Client: The target is the TetR/AcrR family transcriptional regulator C-terminal domain-containing protein from Candidatus Protofrankia californiensis.

Target sequence: SGRFPDLFQTMWASGGKEVIEALAGRMARLAHAGHLEITDPAVAAAQFVGLVLGDLPLMTVFAPDAVTPAYRDGIAGAGVDTFLRAFGRRPPK

Starting minibinder: NESKKSFLYFMLYQIFNLIEEYKKVVEKLEEEEDDEGGNEYDVVKILILKENAEVVLESMEKNVKKLDGDEDEELREAFERAIENFKDLA

Here is the predicted structure of the unmutated complex.
Amino acid sequence: SGRFPDLFQTMWASGGKEVIEALAGRMARLAHAGHLEITDPAVAAAQFVGLVLGDLPLMTVFAPDAVTPAYRDGIAGAGVDTFLRAFGRRPPK
Amino acid sequence: NESKKSFLYFMLYQIFNLIEEYKKVVEKLEEEEDDEGGNEYDVVKILILKENAEVVLESMEKNVKKLDGDEDEELREAFERAIENFKDLA
């Protein structure tokens, strides 16, 4: 079924906004400590969550058999690395 | 209620991803401890992963306490297992 809009609304209404806001505060502290370069911590936090999740919300609904542990690890690892290339003070070589 | 269960499953997936990445980075650093040079990239990666896992775990702990029915047992046990796994790493 086309349940994706309901899932997103459920996530946001049930506490997803609070998670993003708490994460933004921690990202701001990491930026203040010199580890990250962030213009807008709330945007950076939302982008981190999106990068770490990748296509998992859609794949879980439409192709759950393809969502293996290795697939999830690959998405999360690539997401963190991409985040650090964009927001890290000292990007990886 | 189903909206709460959907949120908790979503959070469970996110925390498992973060725990697995945290384990991989910690294992890498332990293997390289003899190399003298700090890997600043991996240190920052650990800090980000730890901060994010803590935020998600705090949210999961709040929400799992609202699960007290027998039909919620599988979800509750999965969250409690994820919480314990991360605390053992920290």

Consultant: Every structure and outcome here comes from a prediction model, with nothing measured in a lab.

Client: The first candidate has E40I and L47R. What happens?

Consultant: Binder Glu40 has no steady partner, while Leu47, also on helix 2, rests against target Leu30 and His35. The candidate ranks worse, so the starting design remains the parent, the one we build on. The model cannot place the variant reliably, and neither substitution can be blamed alone.

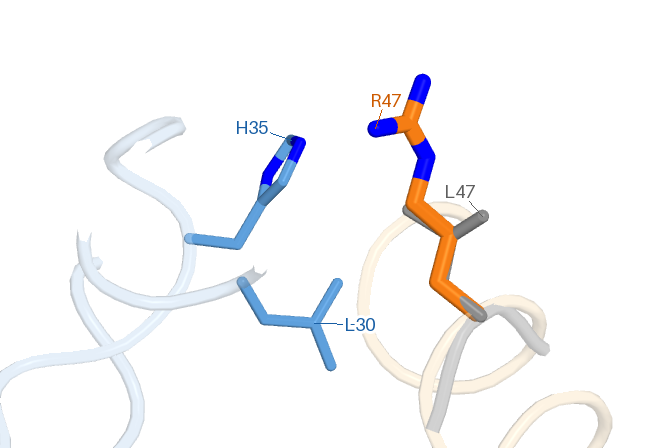
L47R beside target Leu30 and His35, with the old side chain gray, the new one orange and target residues blue. Dashes in these pictures mark polar contacts in a single prediction; the discussion ignores those that don't recur across predictions.

Client: What about V44T?

Consultant: Binder Val44, on helix 2, touches target His35. The substitution is favored by the calculation and is kept. Threonine meets the same histidine, so the contacts don't explain the gain, though a hydroxyl may suit that polar ring.

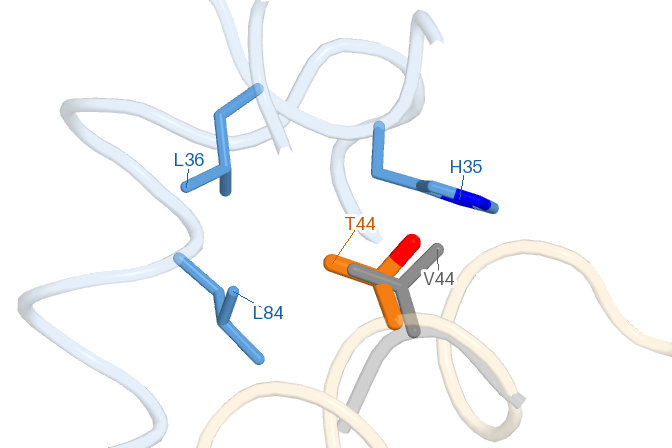
V44T with target His35, Leu36 and Leu84.

Client: And L18E with N52I?

Consultant: Binder Leu18 on helix 1 grazes target Val52, and binder Asn52 on helix 2 lies against target Leu23 and Phe48. This candidate scores far below the parent and is dropped. No dependable structure emerges. Putting glutamate near a hydrophobic surface could be costly, as could fitting a branched isoleucine into asparagine's place.

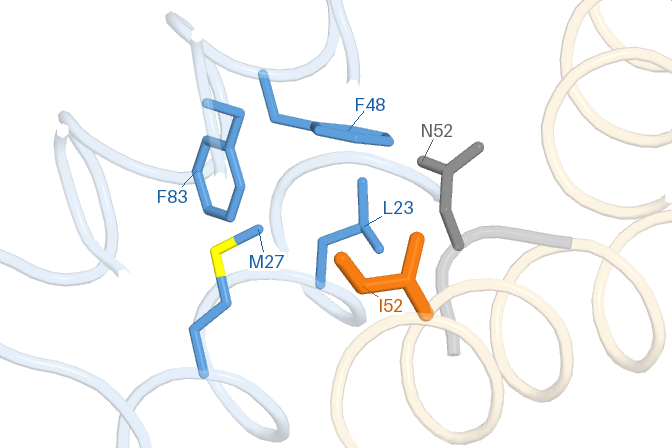
N52I with target Leu23, Met27, Phe48 and Phe83.

Client: How do Y13L and E21Q fare?

Consultant: Both are on helix 1. Tyr13 contacts target Arg72, while Glu21 touches target Gly77 and sits near the negative Asp73. The pair is predicted to strengthen binding and enters the parent. Gln21 hydrogen-bonds to target Asp73 and meets Ala76 and Gly77, while Leu13 only brushes the target around Leu53 and Pro57. Trading charge repulsion for a hydrogen bond is a plausible reason, although that substitution is not isolated.

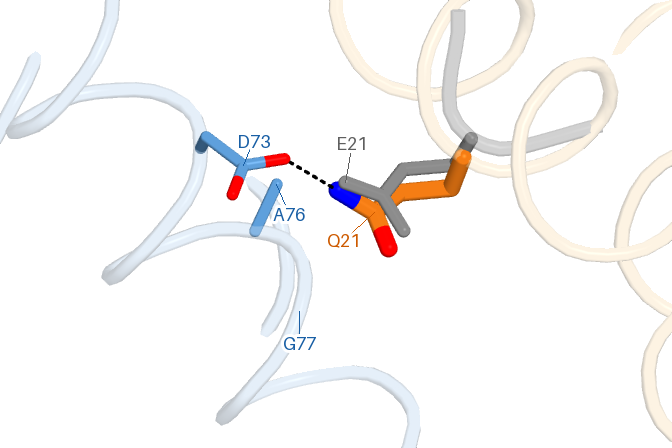
E21Q with target Asp73, Ala76 and Gly77.

Client: What does N17L do?

Consultant: Binder Asn17, on helix 1, hydrogen-bonds to the backbone of target Val52 and touches Ala76. The candidate ranks about level with the parent, which stays. Leucine reaches target Val52, Leu53, Leu56 and Ala76, so added hydrophobic contact may just repay the lost bond.

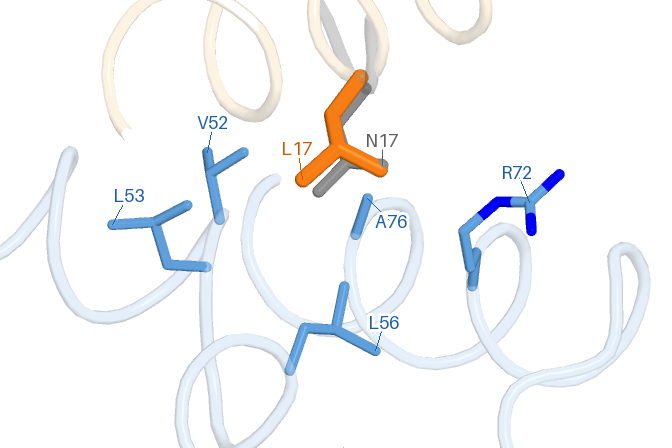
N17L with target Val52, Leu53, Leu56, Arg72 and Ala76.

Client: Suppose we take Q21A and L47K?

Consultant: Binder Gln21 bonds to target Asp73 and touches Ala76 and Gly77; binder Leu47 covers target Leu30 and His35. The result is expected to be a much weaker binder and is set aside. Its position on the target is uncertain. Alanine cannot make glutamine's hydrogen bond, and lysine brings charge to a partly hydrophobic patch, so either might contribute.

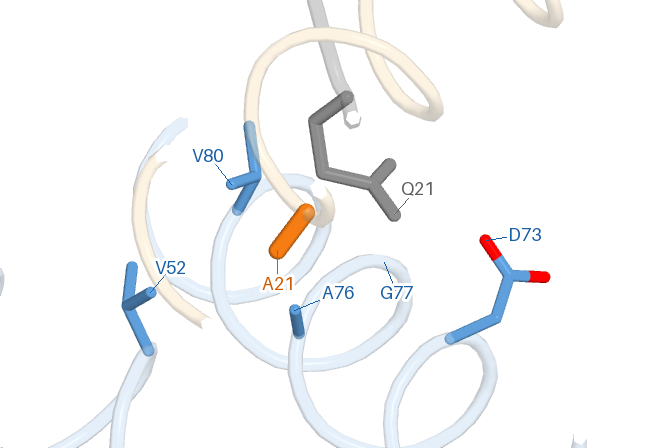
Q21A, laid onto the parent's pose, with target Val52, Asp73, Ala76, Gly77 and Val80.

Client: What about S6F, N17L, I48L and S59A together?

Consultant: On helix 1, Ser6 skims target Thr10, and Asn17 has its bond to the target's Val52 backbone. On helix 2, Ile48 contacts target Leu30, Leu36 and Phe48, and Ser59 skims target Val19. The candidate scores above the parent and replaces it.

Phe6 now meets target Leu7, and Leu17 again covers target Val52, Leu53, Leu56 and Ala76. Leu48 settles against target Phe48, Phe83 and Leu84, while Ala59 still only skims Val19. Better hydrophobic packing is a likely reason. Since N17L alone makes little difference, the gain presumably needs at least one of the others.

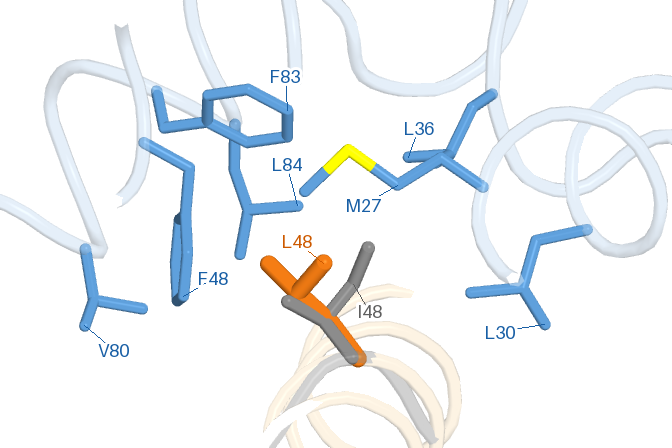
I48L among target residues including Leu30, Leu36, Phe48, Phe83 and Leu84.

Client: And E84K?

Consultant: Binder Glu84 is on helix 3, without any lasting target contact. The ranking is essentially unchanged, and glutamate stays. Lysine finds no partner either, which probably explains why reversing the charge matters so little.

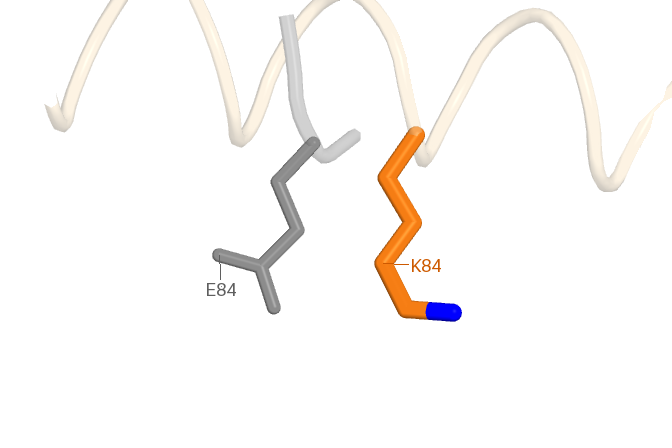
E84K, with no target residue close enough to draw.

Client: How does Q14F with N63Q compare?

Consultant: Gln14 on binder helix 1 lies against target Val49 and Val52, and Asn63 on helix 2 just reaches target Ser14. This candidate is expected to be a stronger binder and becomes the parent. Phe14 keeps both valines and adds target Phe48 and Leu53, while Gln63 remains peripheral. An aromatic ring plausibly fills this nonpolar patch better than an amide. Still, the substitutions come together, and other contacts shift: binder Leu48 gains target Met27, while binder Phe10 loses target Met11.

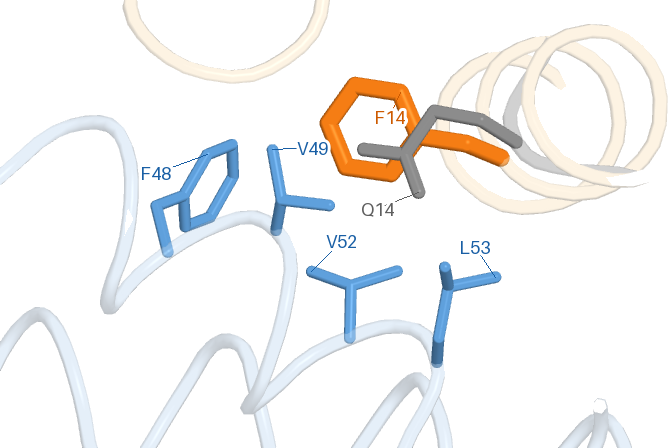
Q14F with target Phe48, Val49, Val52 and Leu53.

Client: What happens with F10T and L47K?

Consultant: Binder Phe10, on helix 1, touches target Pro57, and Leu47 still rests on target Leu30 and His35. The candidate scores about the same and is not adopted. Thr10 contacts target Leu53 and Pro57, and Lys47 retains leucine's partners, perhaps through its hydrocarbon stem. Lysine is thus tolerated here, which casts suspicion on Q21A in the earlier pairing, though the background differs.

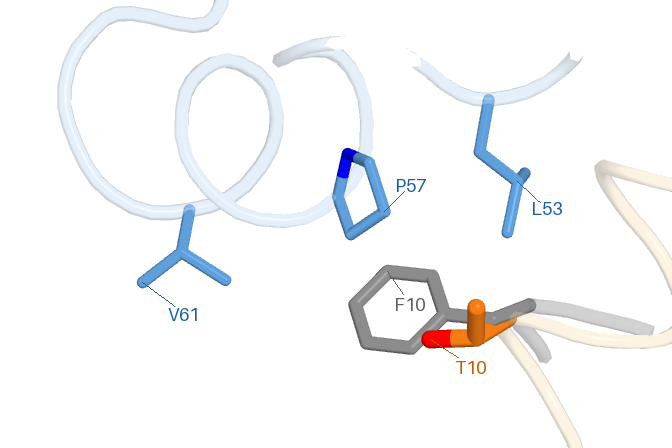
F10T with target Leu53, Pro57 and Val61.

Client: And K24R with V55L?

Consultant: Lys24 on binder helix 1 forms a salt bridge with target Asp73. Val55 on helix 2 fits against target Ala22, Leu23 and Arg26. The pair is disfavored by the calculation, so the parent stands. Arg24 preserves the bridge, but Leu55 retains only Arg26, and binder Glu51 and Glu54 each lose a polar link to that arginine. This suggests leucine is too bulky for valine's niche.

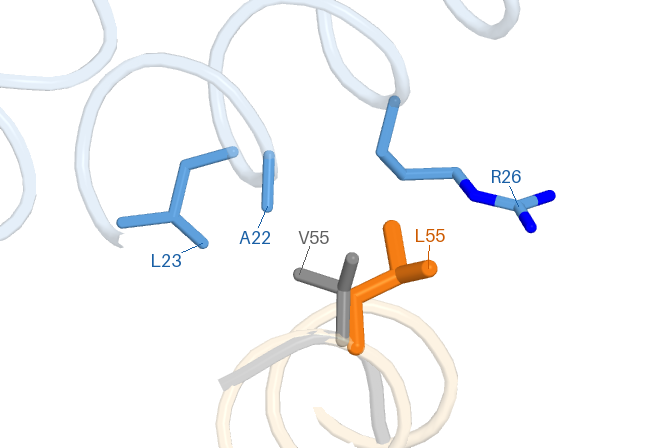
V55L with target Ala22, Leu23 and Arg26.

Client: What do F10Y and Y41L do?

Consultant: Binder Phe10 touches target Pro57. Tyr41, on helix 2, hydrogen-bonds to target Asp81 and leans on Leu84 and Pro92. The substitutions are predicted to weaken binding and are discarded. Tyr10 keeps its proline contact, whereas Leu41 hardly reaches target Leu84. Losing both the ring and the hydroxyl of Tyr41 seems the likelier cause.

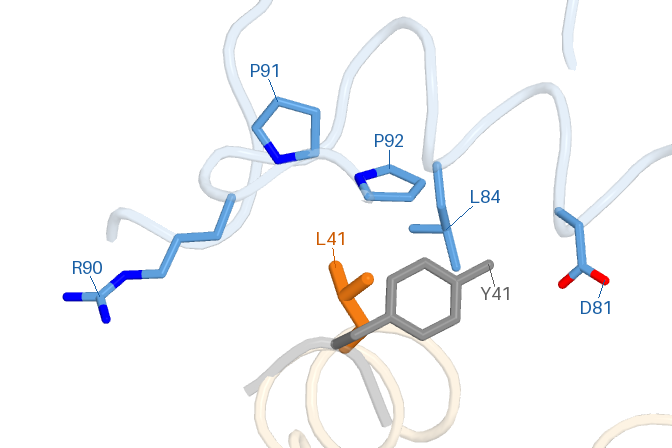
Y41L with target Asp81, Leu84, Arg90, Pro91 and Pro92.

Client: How about E33P?

Consultant: Glu33 lies in a binder loop and has no regular contact with the target. The candidate ranks alongside the parent and is not kept. Proline also stays clear, and the loop apparently accommodates its rigidity.

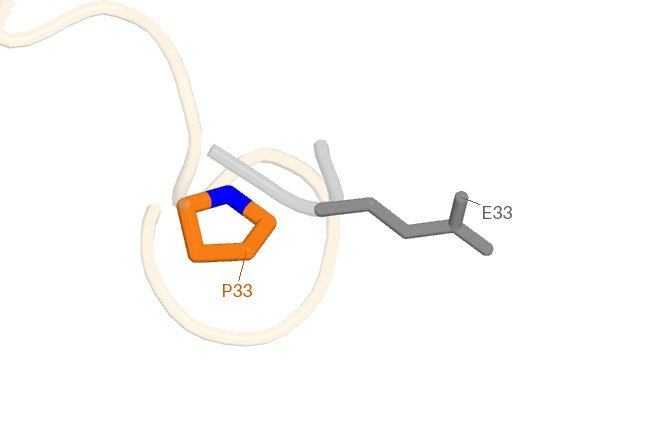
E33P, with no target residue near enough to show.

Client: And K24R with L48M?

Consultant: Binder Lys24 pairs with target Asp73, and binder Leu48 nestles among target Met27, Phe48, Phe83 and Leu84. Predicted binding hardly changes, and the parent is retained. Arg24 holds the salt bridge, while Met48 contacts target Leu30, Leu36, Phe48 and Phe83. Both conserve the local chemistry, which may be why they are tolerated. This also points toward V55L as the earlier liability.

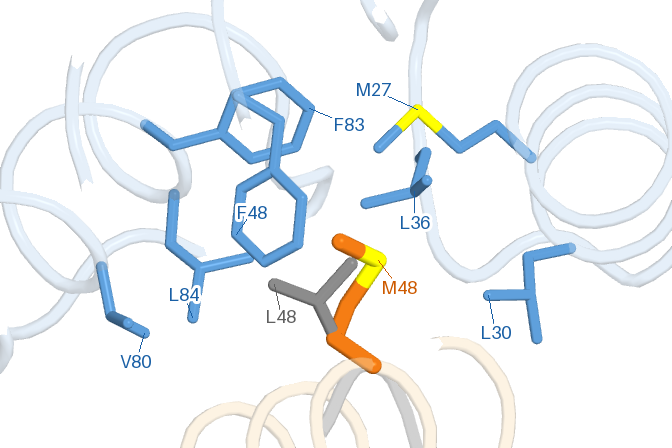
L48M among target residues including Met27, Leu30, Leu36, Phe48 and Phe83.

Client: What about L17W and L18G?

Consultant: Binder Leu17 touches target Val52, Arg72 and Ala76, and its neighbor Leu18 touches target Phe48 and Val52. The candidate scores below the parent, so both leucines stay. Trp17 lies instead along target Asp73, Ala76, Gly77 and Val80, Gly18 has no steady contact, and binder Phe14 loses target Val49. The large ring may shift the helix, while glycine removes packing and may make the helix less stable.

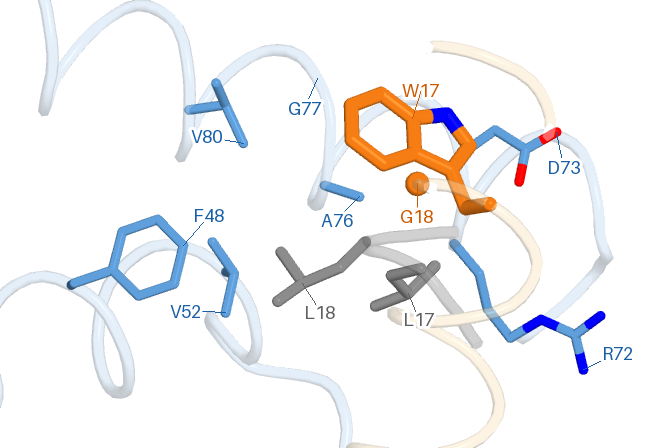
L17W and L18G with target residues including Phe48, Val52, Asp73, Ala76 and Val80.

Client: And D34L?

Consultant: Asp34 is another binder loop residue without a stable target partner. The calculation has no real preference, and aspartate remains. Leucine doesn't engage the target either, so its hydrophobic surface presumably goes unused.

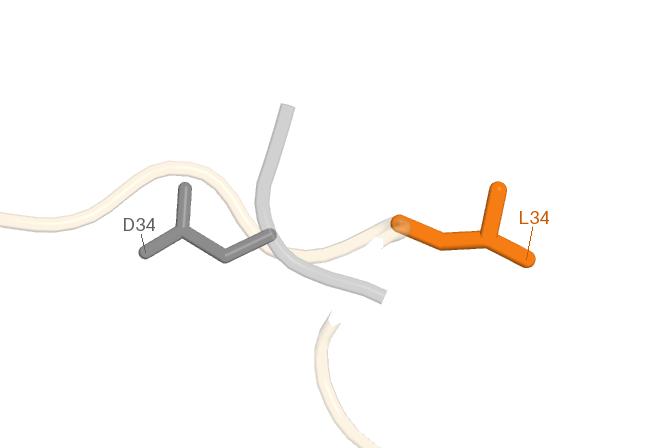
D34L, with no target residue within drawing range.

Client: How does F10T fare with I83K?

Consultant: Binder Phe10 rests on target Pro57, while Ile83 on helix 3 is off the interface. The candidate ranks better, and both substitutions are carried forward. Thr10 again meets target Leu53 and Pro57, and Lys83 makes no steady contact. Binder Phe16 gains target Arg72, and binder Leu17 gains target Leu56. The smaller threonine may let helix 1 settle closer. However, F10T brings no net gain alongside L47K, so either that lysine masks a benefit or I83K helps in a way the contacts don't show.

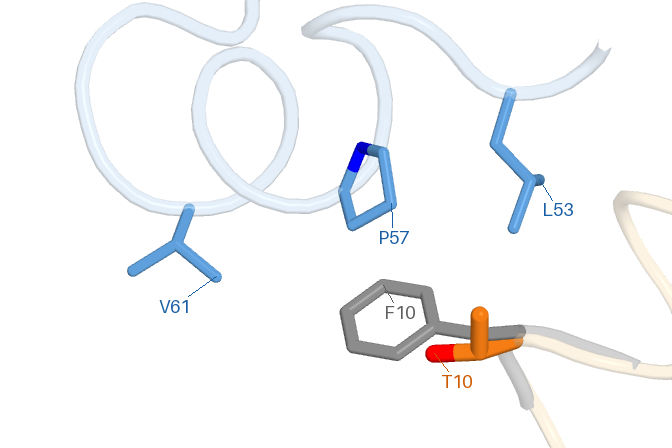
F10T beside target Leu53, Pro57 and Val61.

Client: What about Y41M, T44M, K45E and L48S?

Consultant: All lie on binder helix 2. Tyr41 hydrogen-bonds to target Asp81, and Thr44 touches target His35. Lys45 bridges to the same aspartate while lying across target Val80 and Leu84, and Leu48 fills the hydrophobic pocket by target Phe48 and Phe83. The candidate is strongly disfavored by the calculation and is rejected. No trustworthy arrangement is predicted, so the reasons are inferred: Glu45 could repel Asp81, Met41 lacks the bonding hydroxyl, and Ser48 is small and polar for that pocket. Their effects cannot be separated from each other or from that of Met44.

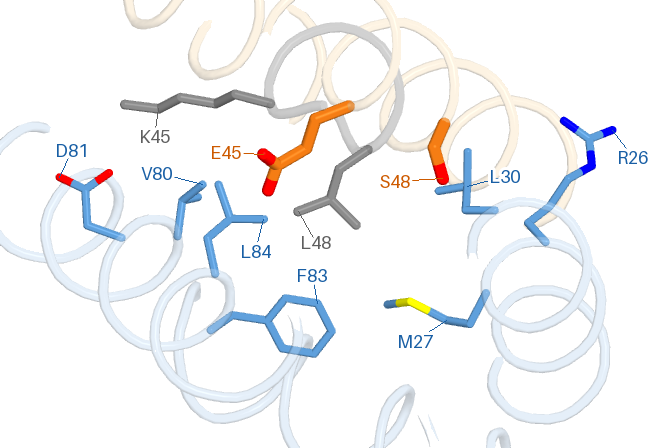
K45E and L48S, laid onto the parent's pose, with target residues including Met27, Val80, Asp81, Phe83 and Leu84.

Client: Which design is best overall?

Consultant: The one carrying S6F, F10T, Y13L, Q14F, N17L, E21Q, V44T, I48L, S59A, N63Q and I83K. It ranks far better than the start, and its interface is predicted with confidence.

Final sequence: NESKKFFLYTMLLFIFLLIEQYKKVVEKLEEEEDDEGGNEYDVTKILLLKENAEVVLEAMEKQVKKLDGDEDEELREAFERAKENFKDLA

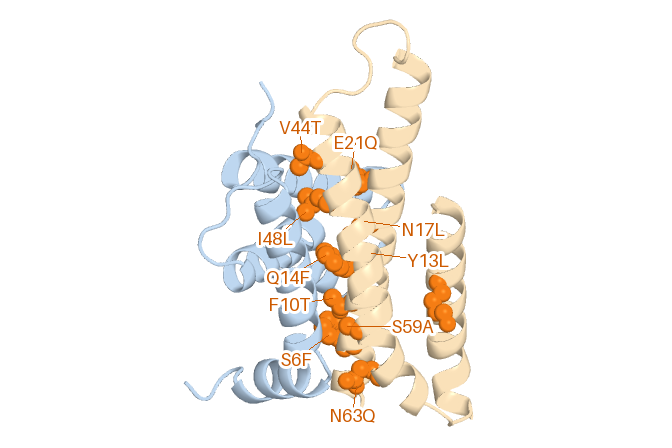
The whole final complex, with the target pale blue, the binder pale orange and side chains that differ from the start as orange spheres.

Client: So what does this target want from a binder?

Consultant: The predictions favor two helices with a hydrophobic center and matched polar edges. On helix 1, an aromatic Phe14 and aliphatic Leu17 and Leu18 cover the target patch around Phe48, Val52 and Leu53. Binder Phe7 lies over target Met11 and Val19, and a small threonine suffices at position 10. On helix 2, position 48 suits leucine or methionine, and position 55 appears to prefer compact valine.

At the edges, they favor neutral Gln21 and a positive residue at 24 facing target Asp73, Tyr41 and Lys45 facing target Asp81, and Thr44 beside target His35. Binder Glu51, Glu54 and Glu58 form modelled salt bridges with target Arg26.

The cautions come mostly from combined substitutions, so they are less certain. The predictions argue against acidic side chains near the target's two aspartates, giving up the hydrogen bonds at binder positions 21 and 41, stripping hydrophobic bulk from 18 or 48, and enlarging 17 or 55 further. The single substitutions away from the interface, at 33, 34 and 84, offer no predicted gain.